The target is a DUF4890 domain-containing protein from Chitinophagaceae, possibly just one domain of it. The site is a helical surface where nonpolar side chains lie among many charged ones.

Target sequence: MFLFLSISVNAQNTMQSPTYRATKLTEWMKKDLQLTDGQASKIQDINLKYANKTEEVKNSTVGKRQKIQTLKNNERAKDAELKQVLNETQYKTYVNKKNELKEKVKEEERVRKEGY

The starting design is a three-helix minibinder of 66 residues: EIKEEIEKIEKLYFSSNGNPPYAFENYFVAAIELIELIKKQKDPEEIKEAKKILKKILKYLPFYFD

This is the structural model for those sequences.
């Protein structure tokens, strides 16, 4: 019996796959943090591992609050693994980008609460 | 070119098969790229459209931030 599956994937389904998401993030990190090829390979493995863990959360039957808490825990664990591969400057750059986004999120939440 | 990037990000965000945004990696990268585009863009209509998409993406990022 031939189990070779021709997966029909449109661009939107491909862009949501764990492999695509991990690769997109790794490509950005390689460019922005100036990763070596060796670092990029290790970072891709980490990013794929955690993209797959996000799929597990998505497919789980637990409630929304527990899904969110697990996603946050997974991000902390991912960052700890990234820190072991990135040098100090690269890791600080990565964290600074995340903090800039956190500030934009806070600003957007404040504007929304003010009823504009 | 910038319009094409905005449309690509919009399709990713508004997928008809969309679950809650479990595509954090895509939204994280897209948000950073949109912020950089907004800084460089001169056309007010393109800036307005990019900001509209960015605001939608920012709605889902808190699920991953402490």
């Amino acid at each position: 019996m031939f189990l070779f599956l021709s997966i029909s994937v449109n661009a939107q389904n491909t862009m949501q796959s764990p492999t695509y998401r991990a690769t997109k993030l790794t490509e950005w990190m390689k460019k922005d943090l100036q990763l070596t090829d060796g670092q990029a390979s290790k970072i891709q493995d980490i990013n794929l591992k955690y993209a797959n863990k996000t799929e597990e959360v998505k497919n789980s039957t637990v409630g929304k609050r527990q899904k969110i808490q697990t996603l946050k825990n997974n991000e902390r664990a991912k960052d700890a693994e990234l820190k072991q591969v990135l040098n100090e400057t690269q890791y600080k750059t990565y964290v600074n980008k995340k903090n800039e986004l956190k500030e934009k999120v806070k600003e957007e939440e404040r504007v929304r609460k003010e009823g504009y | 070119e910038i319009k094409e990037e905005i449309e690509k990000i919009e399709k990713l965000y508004f997928s008809s098969n969309g679950n809650p945004p479990y595509a954090f990696e895509n939204y994280f990268v897209a948000a950073i790229e949109l912020i950089e585009l907004i800084k460089k863009q001169k056309d007010p209509e393109e800036i307005k459209e990019a900001k509209k998409i960015l605001k939608k993406i920012l709605k889902y990022l808190p699920f991953y931030f402490d």

All structures here are computed models, and all binding outcomes are predictions drawn from them. Each mutant is built on and compared with the incumbent, the best design so far. Substitutions are always in the binder.

## Mutant 1

Binder E25 forms a salt bridge with target R21 and touches target L25, while binder V29 rests on target K24, L25 and W28. Are E25V and V29A likely to hurt the interaction?

Yes, the prediction is far worse, and no reliable bound arrangement emerges. Losing a charge pair and shrinking a nonpolar contact could each be responsible.

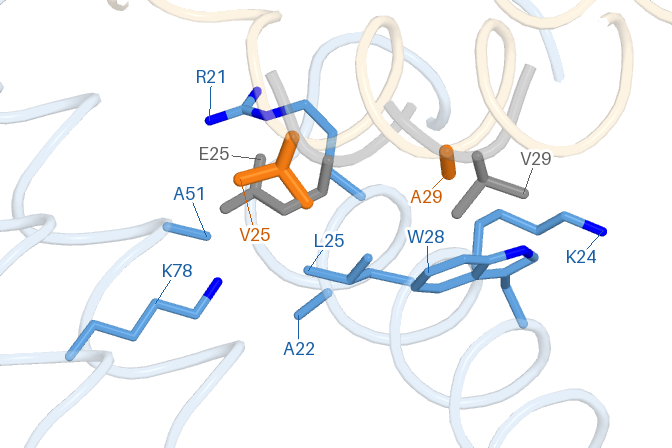
E25V and V29A near target R21, K24, L25 and W28, with old side chains gray, new ones orange and target residues blue. These views use one predicted model apiece and draw its polar contacts as dashes; the description keeps to bonds found in a majority of the models.

## Mutant 2

Binder A23 grazes target R21, and binder F28 sits among target L25, W28, Y94, K98 and L101. Is the A23L, F28Y variant a weaker or stronger partner?

Much weaker, the modelling suggests, with no dependable placement. Tyrosine's hydroxyl may suit this largely nonpolar pocket poorly, though A23L could contribute.

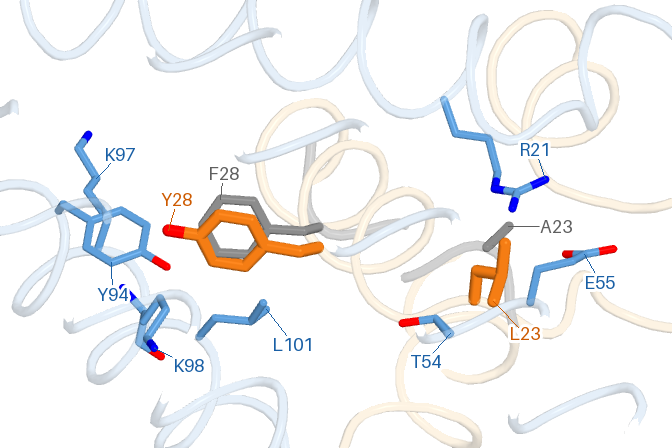
F28Y and A23L with target R21, Y94, K98 and L101.

## Mutant 3

Binder E25 pairs with target R21, and binder A31 touches target L101. How do E25D and A31F look for binding?

Very poor: predicted binding deteriorates sharply and the complex is uncertain. Aspartate keeps the charge with less reach, while phenylalanine may crowd a space that fits alanine.

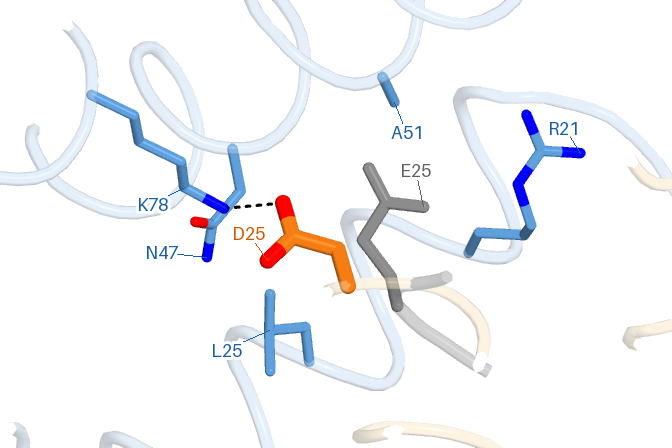
E25D with target R21, L25 and K78.

## Mutant 4

Binder S15 hydrogen-bonds to target Q16, and binder L58 lies against target K104 and V105. Do S15E and L58F favour binding or disfavour it?

Neither, by prediction, so the incumbent stays. F58 additionally reaches target L101 and E108, but E15 only brushes target Q16, and binder K8 leaves target M15. Gains and losses may cancel.

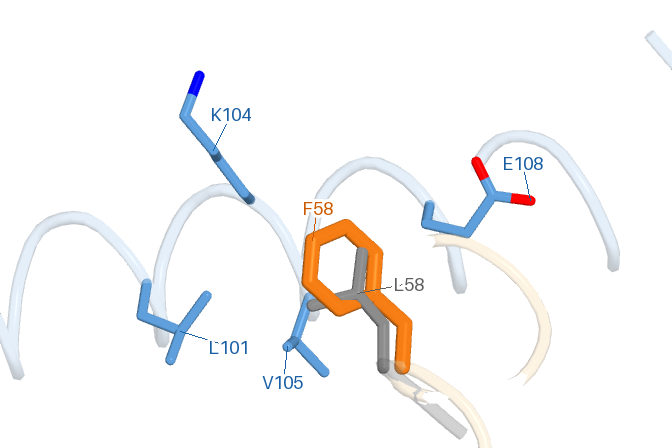
L58F with target L101, K104, V105 and E108.

## Mutant 5

Binder E25 and D66 form salt bridges with target R21 and R76, respectively. Suppose E25D and D66N were present. Would this become a poorer binder?

Yes, a far poorer one is predicted, without a trustworthy docked structure. Shortening one acid and neutralizing the other may disturb both bridges.

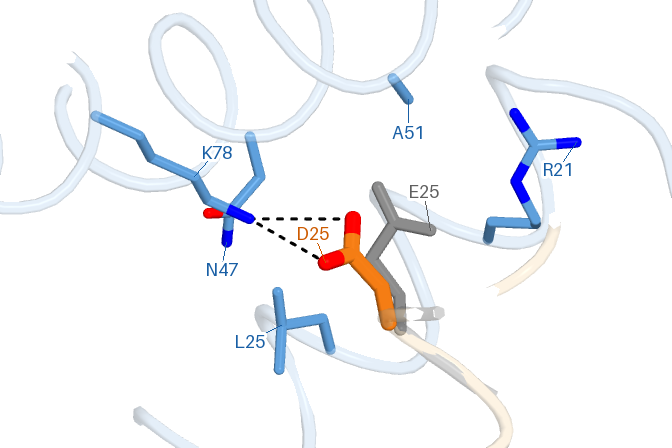
E25D beside target R21, L25 and A51.

## Mutant 6

Binder N17 lightly touches target N13, and binder I32 contacts target W28 and L101. Tighter or looser binding after N17V and I32A?

Tighter, in the model, and this mutant becomes the incumbent. V17 makes no lasting contact, and A32 keeps only target W28. Binder E33 now reaches that tryptophan too, and binder S15 replaces K8 and L12 against target M15. A smaller residue at 32 may let the helix settle better, but its effect is not isolated.

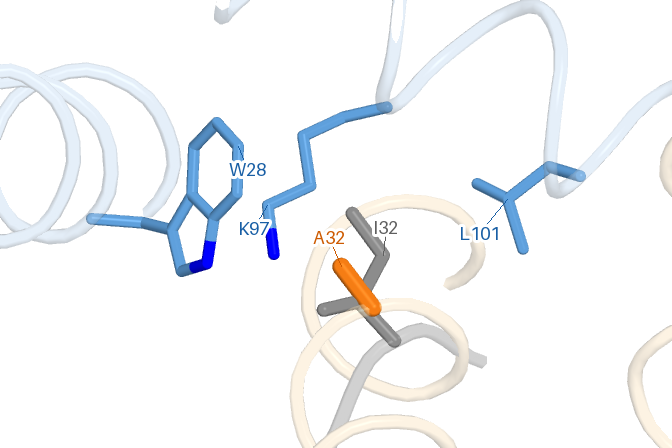
I32A with target W28, K97 and L101.

## Mutant 7

Binder F28 contacts target L25, W28, K98 and L101, while binder A32 touches target W28. Would you expect F28V and A32Q to hurt the interaction?

Yes, the computed loss is large, and no convincing complex forms. Valine probably underfills the pocket, and glutamine adds polar bulk next to it.

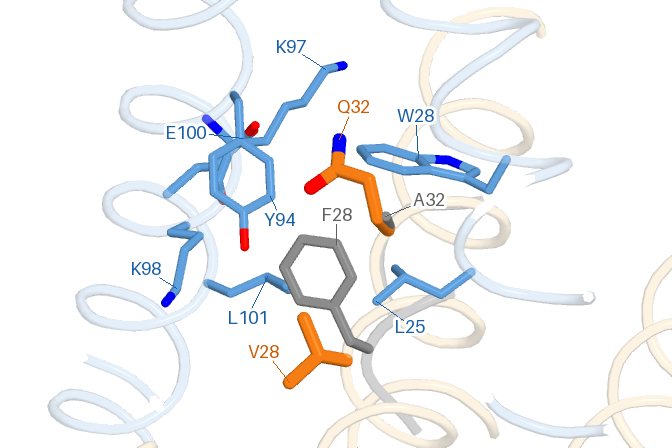
F28V and A32Q, laid onto the earlier design's pose, with target L25, W28, Y94 and L101.

## Mutant 8

Binder N26 hydrogen-bonds to the backbone of target M15 and touches target R21. Binder K55 lies on target E108, and binder Y64 skims target K72 and E75. Is the N26A, K55S, Y64R variant a weaker or stronger partner?

Weaker, the prediction says. S55 hydrogen-bonds to target E108, but A26 hardly reaches target R21 and R64 only grazes target K72. The lost backbone hydrogen bond is one plausible cost.

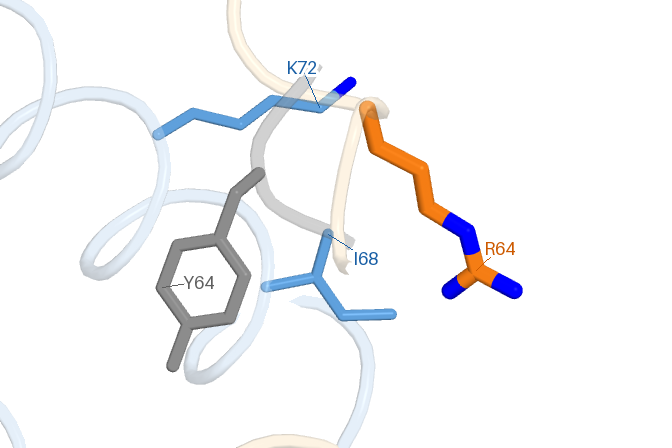
Y64R with target I68 and K72, the old binder laid onto the new pose.

## Mutant 9

Binder A23 and L54 have only glancing contact with target R21 and K104, respectively, and binder P62 rests on target V105. How do A23Y, L54F and P62K look for binding?

Promising: predicted binding improves, and all three pass into the new incumbent. Y23 lies against target Q16 and R21 and hydrogen-bonds to target K58. F54 covers target L101 and K104, and K62 forms a salt bridge with target E109. Binder N19, P20 and Y22 also gain contacts at target K64 and K67. The longer side chains seem to reach unused surface, though none can be credited alone.

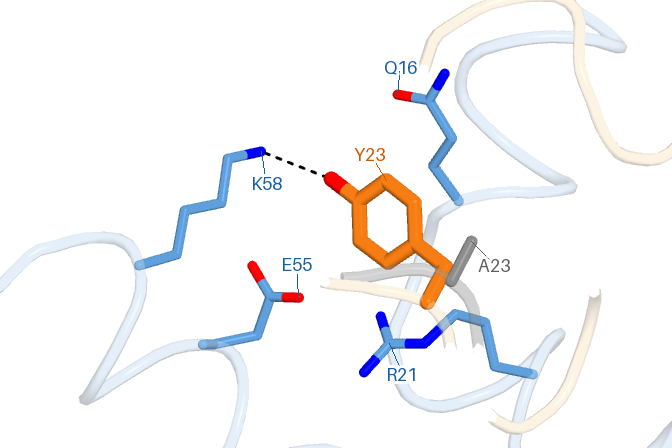
A23Y with target Q16, R21, E55 and K58.

## Mutant 10

Binder F24 touches target E75, and binder I35 lies across target E100, L101 and K104. Do F24Y and I35E favour binding or disfavour it?

They are predicted to disfavour it. Y24 keeps the same contact. E35 gains a salt bridge with target K97, but sits near the like-charged target E100 and gives up L101 and K104. Binder F28 also loses target Y94. The bridge apparently cannot repay the lost packing and the repulsion.

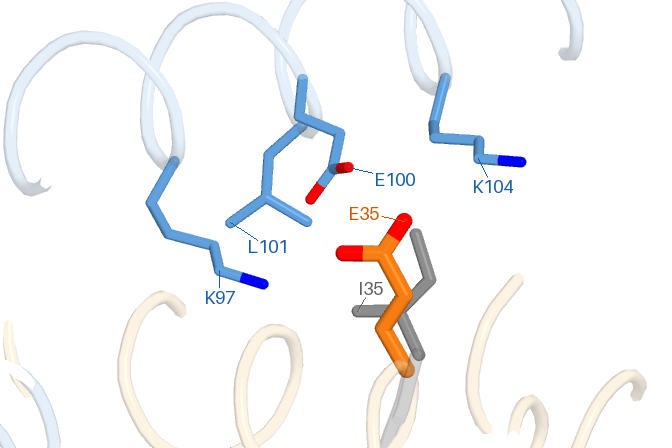
I35E with target K97, E100, L101 and K104.

## Mutant 11

Binder Y23 engages target Q16, R21 and K58, while binder F63 brushes target I68 and K72. Suppose Y23P and F63W were present. Would this become a poorer binder?

Yes, much poorer in the model, and the binder shifts position. P23 only grazes target L71, W63 leans on target K64 and I68, and binder N19 and P20 lose their earlier contacts with target K64. Removing tyrosine's ring and hydroxyl probably costs, and the tryptophan may displace the loop.

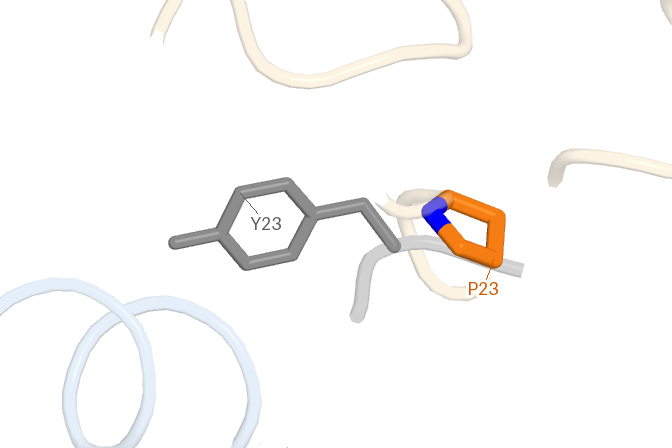
Y23P, with the old binder laid onto the new pose and no target residue near enough to draw.

## Mutant 12

Binder I6 has no regular target contact, and binder F63 scarcely meets target I68 and K72. Tighter or looser binding after I6L and F63P?

Tighter is the prediction, and this mutant takes over as incumbent. L6 and P63 touch the target as little as their predecessors, so contacts do not explain the gain. An effect on the binder's own shape is possible.

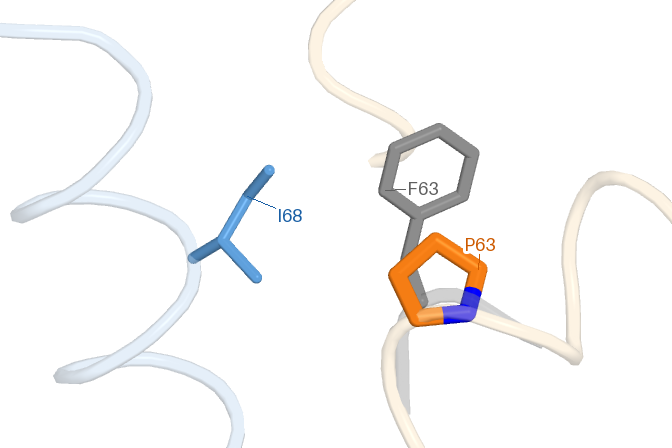
F63P beside target I68.

## Mutant 13

Binder K8 now has no persistent target contact, while binder E25 still touches target L25 and pairs with target R21. Are K8E and E25D likely to hurt the interaction?

Yes, severely, according to the model. E8 just brushes target Y20. D25 trades target R21 for a salt bridge with target K78, close to the like-charged target E75, and binder L12 and S15 leave target M15. The shorter acid may seat the binder less well.

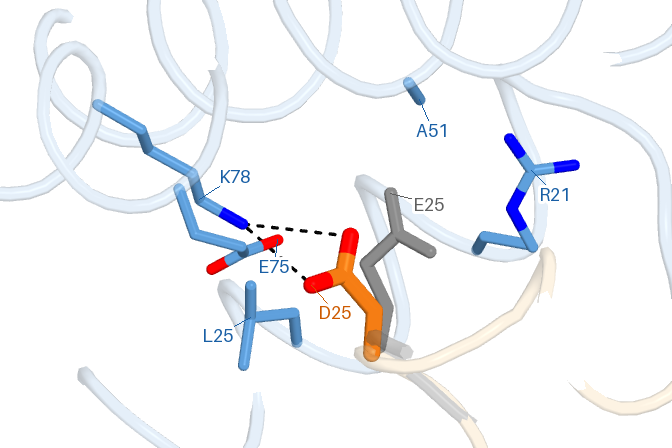
E25D with target R21, L25, E75 and K78.

## Mutant 14

Binder A30 makes no steady target contact, and binder K39 pairs with target E100 near the like-charged target K97. Is the A30I, K39R variant a weaker or stronger partner?

Far weaker, as computed. Both positions keep their contact patterns, offering no direct explanation. Elsewhere, binder L12 loses target K24, and binder N19 and P20 lose target K64. Extra bulk at 30 might disturb the binder's own packing.

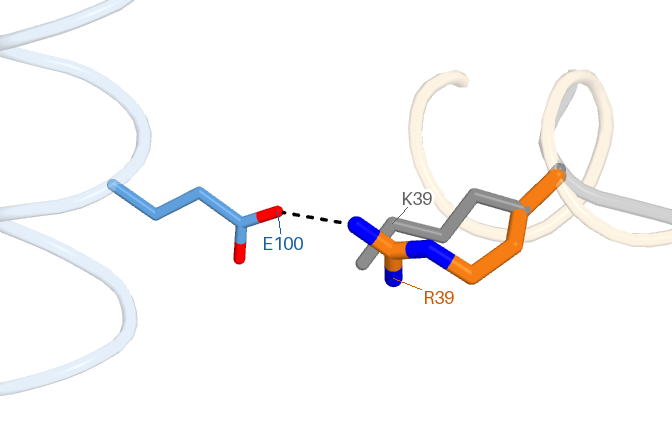
K39R beside target E100.

## Mutant 15

Binder K39 pairs with target E100, binder E49 has no consistent target contact, and binder F54 covers target L101 and K104. How do K39E, E49D and F54H look for binding?

Very poor: expected binding falls steeply, with no reliable placement. E39 would turn attraction to target E100 into repulsion, and histidine is a more polar partner for the leucine. Either might matter.

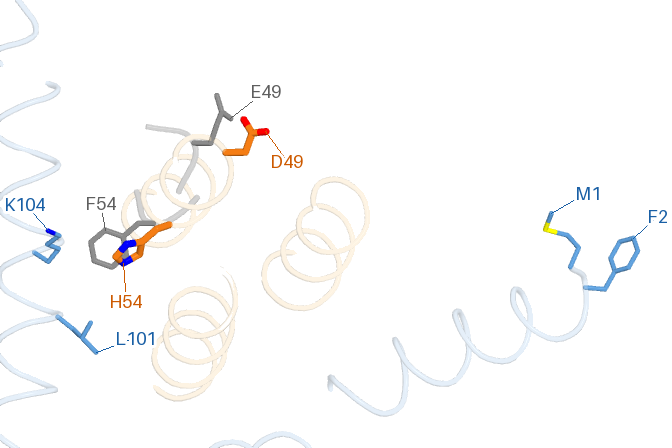
F54H and E49D with target M1, F2, L101 and K104.

## Mutant 16

Binder V29 rests on target K24, L25 and W28, whereas binder E49 makes no lasting contact. Do V29P and E49K favour binding or disfavour it?

They strongly disfavour it in the prediction. K49 stays uninvolved, and P29 keeps target L25 and W28 but loses K24. Binder contacts with target Q16 and K64 also go. Proline lacks a backbone NH and may distort the second helix.

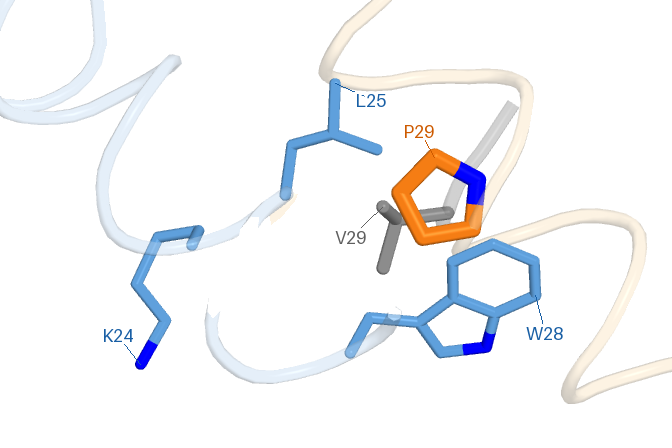
V29P with target K24, L25 and W28.

## Mutant 17

Binder E25 pairs with target R21 and touches target L25, binder N26 hydrogen-bonds to the backbone of target M15, and binder Y64 now contacts target L71 and E75. Suppose E25D, N26F and Y64F were present. Would this become a poorer binder?

Yes, a far poorer one is expected. D25 keeps the salt bridge but loses target L25, F26 loses the hydrogen bond, and F64 loses target E75. Retaining the charge pair appears insufficient, although three substitutions share the result.

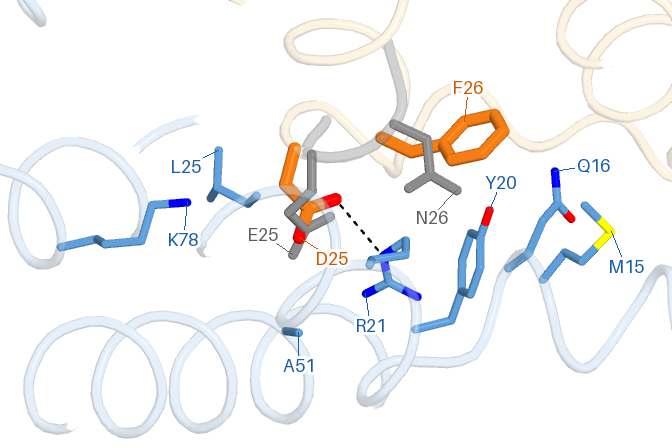
E25D and N26F with target M15, R21 and L25.

## Mutant 18

Binder V29 touches target K24, L25 and W28, and binder Y64 touches target L71 and E75. Tighter or looser binding after V29P and Y64F?

Much looser, by prediction. P29 again loses target K24, F64 again loses target E75, and binder L12 and S15 come away from target M15. Helix distortion is a plausible cause, but the missing hydroxyl may contribute.

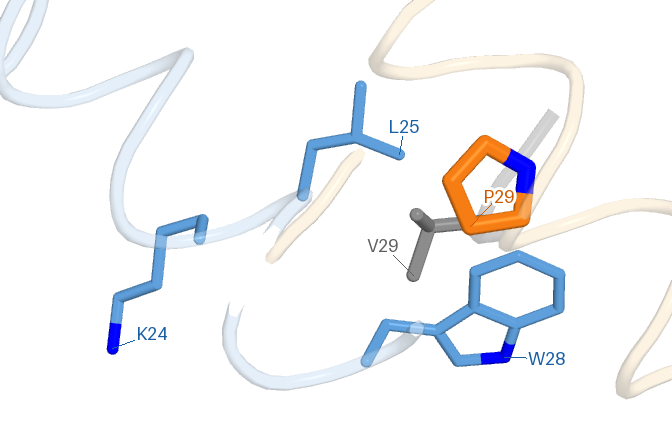
V29P beside target K24, L25 and W28.

## The overall best

Mutant 12 is the best design, carrying I6L, N17V, A23Y, I32A, L54F, P62K and F63P. Its modelled interface is confident, and its predicted binding is far better than the starting design's.

Final sequence: EIKEELEKIEKLYFSSVGNPPYYFENYFVAAAELIELIKKQKDPEEIKEAKKIFKKILKYLKPYFD

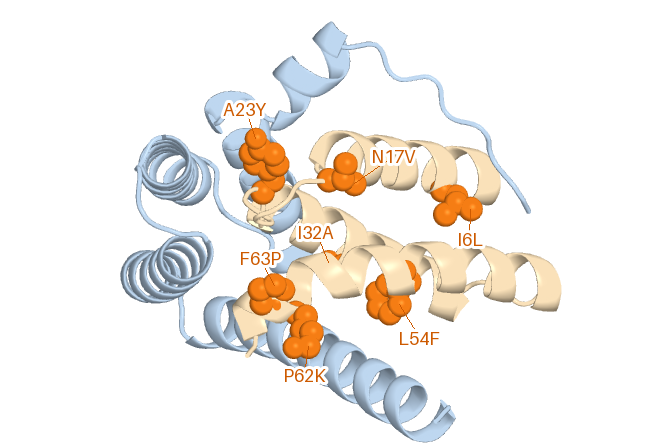
The whole final complex, with the target pale blue, the binder pale orange and side chains that differ from the start as orange spheres.

## What this target wants

Every mutant combines substitutions, so preferences at single positions are inferences. The predictions favour a nonpolar centre on the binder's second helix: phenylalanine at 28, valine at 29, alanines at 31 and 32, and isoleucine at 35, together covering target L25, W28, Y94 and L101. On the third helix, F54, L58, L61 and F65 extend that cover across target L101 to V105. Phenylalanine also seems tolerated at 58.

Around this centre, the models favour polar side chains with the right reach. Binder E25 pairs with target R21, binder N26 bonds to the backbone of target M15, and binder K39 and K62 pair with target E100 and E109. Binder Y22 and Y23 offer both ring packing and hydrogen bonds, to target K67 and K58 respectively.

The predictions argue against shortening binder E25, since every mutant with aspartate there fares far worse. They also discourage replacing F28 or N26, adding bulk at 30 to 32, placing an acid at 35 or 39 near target E100, and putting proline at 23 or 29.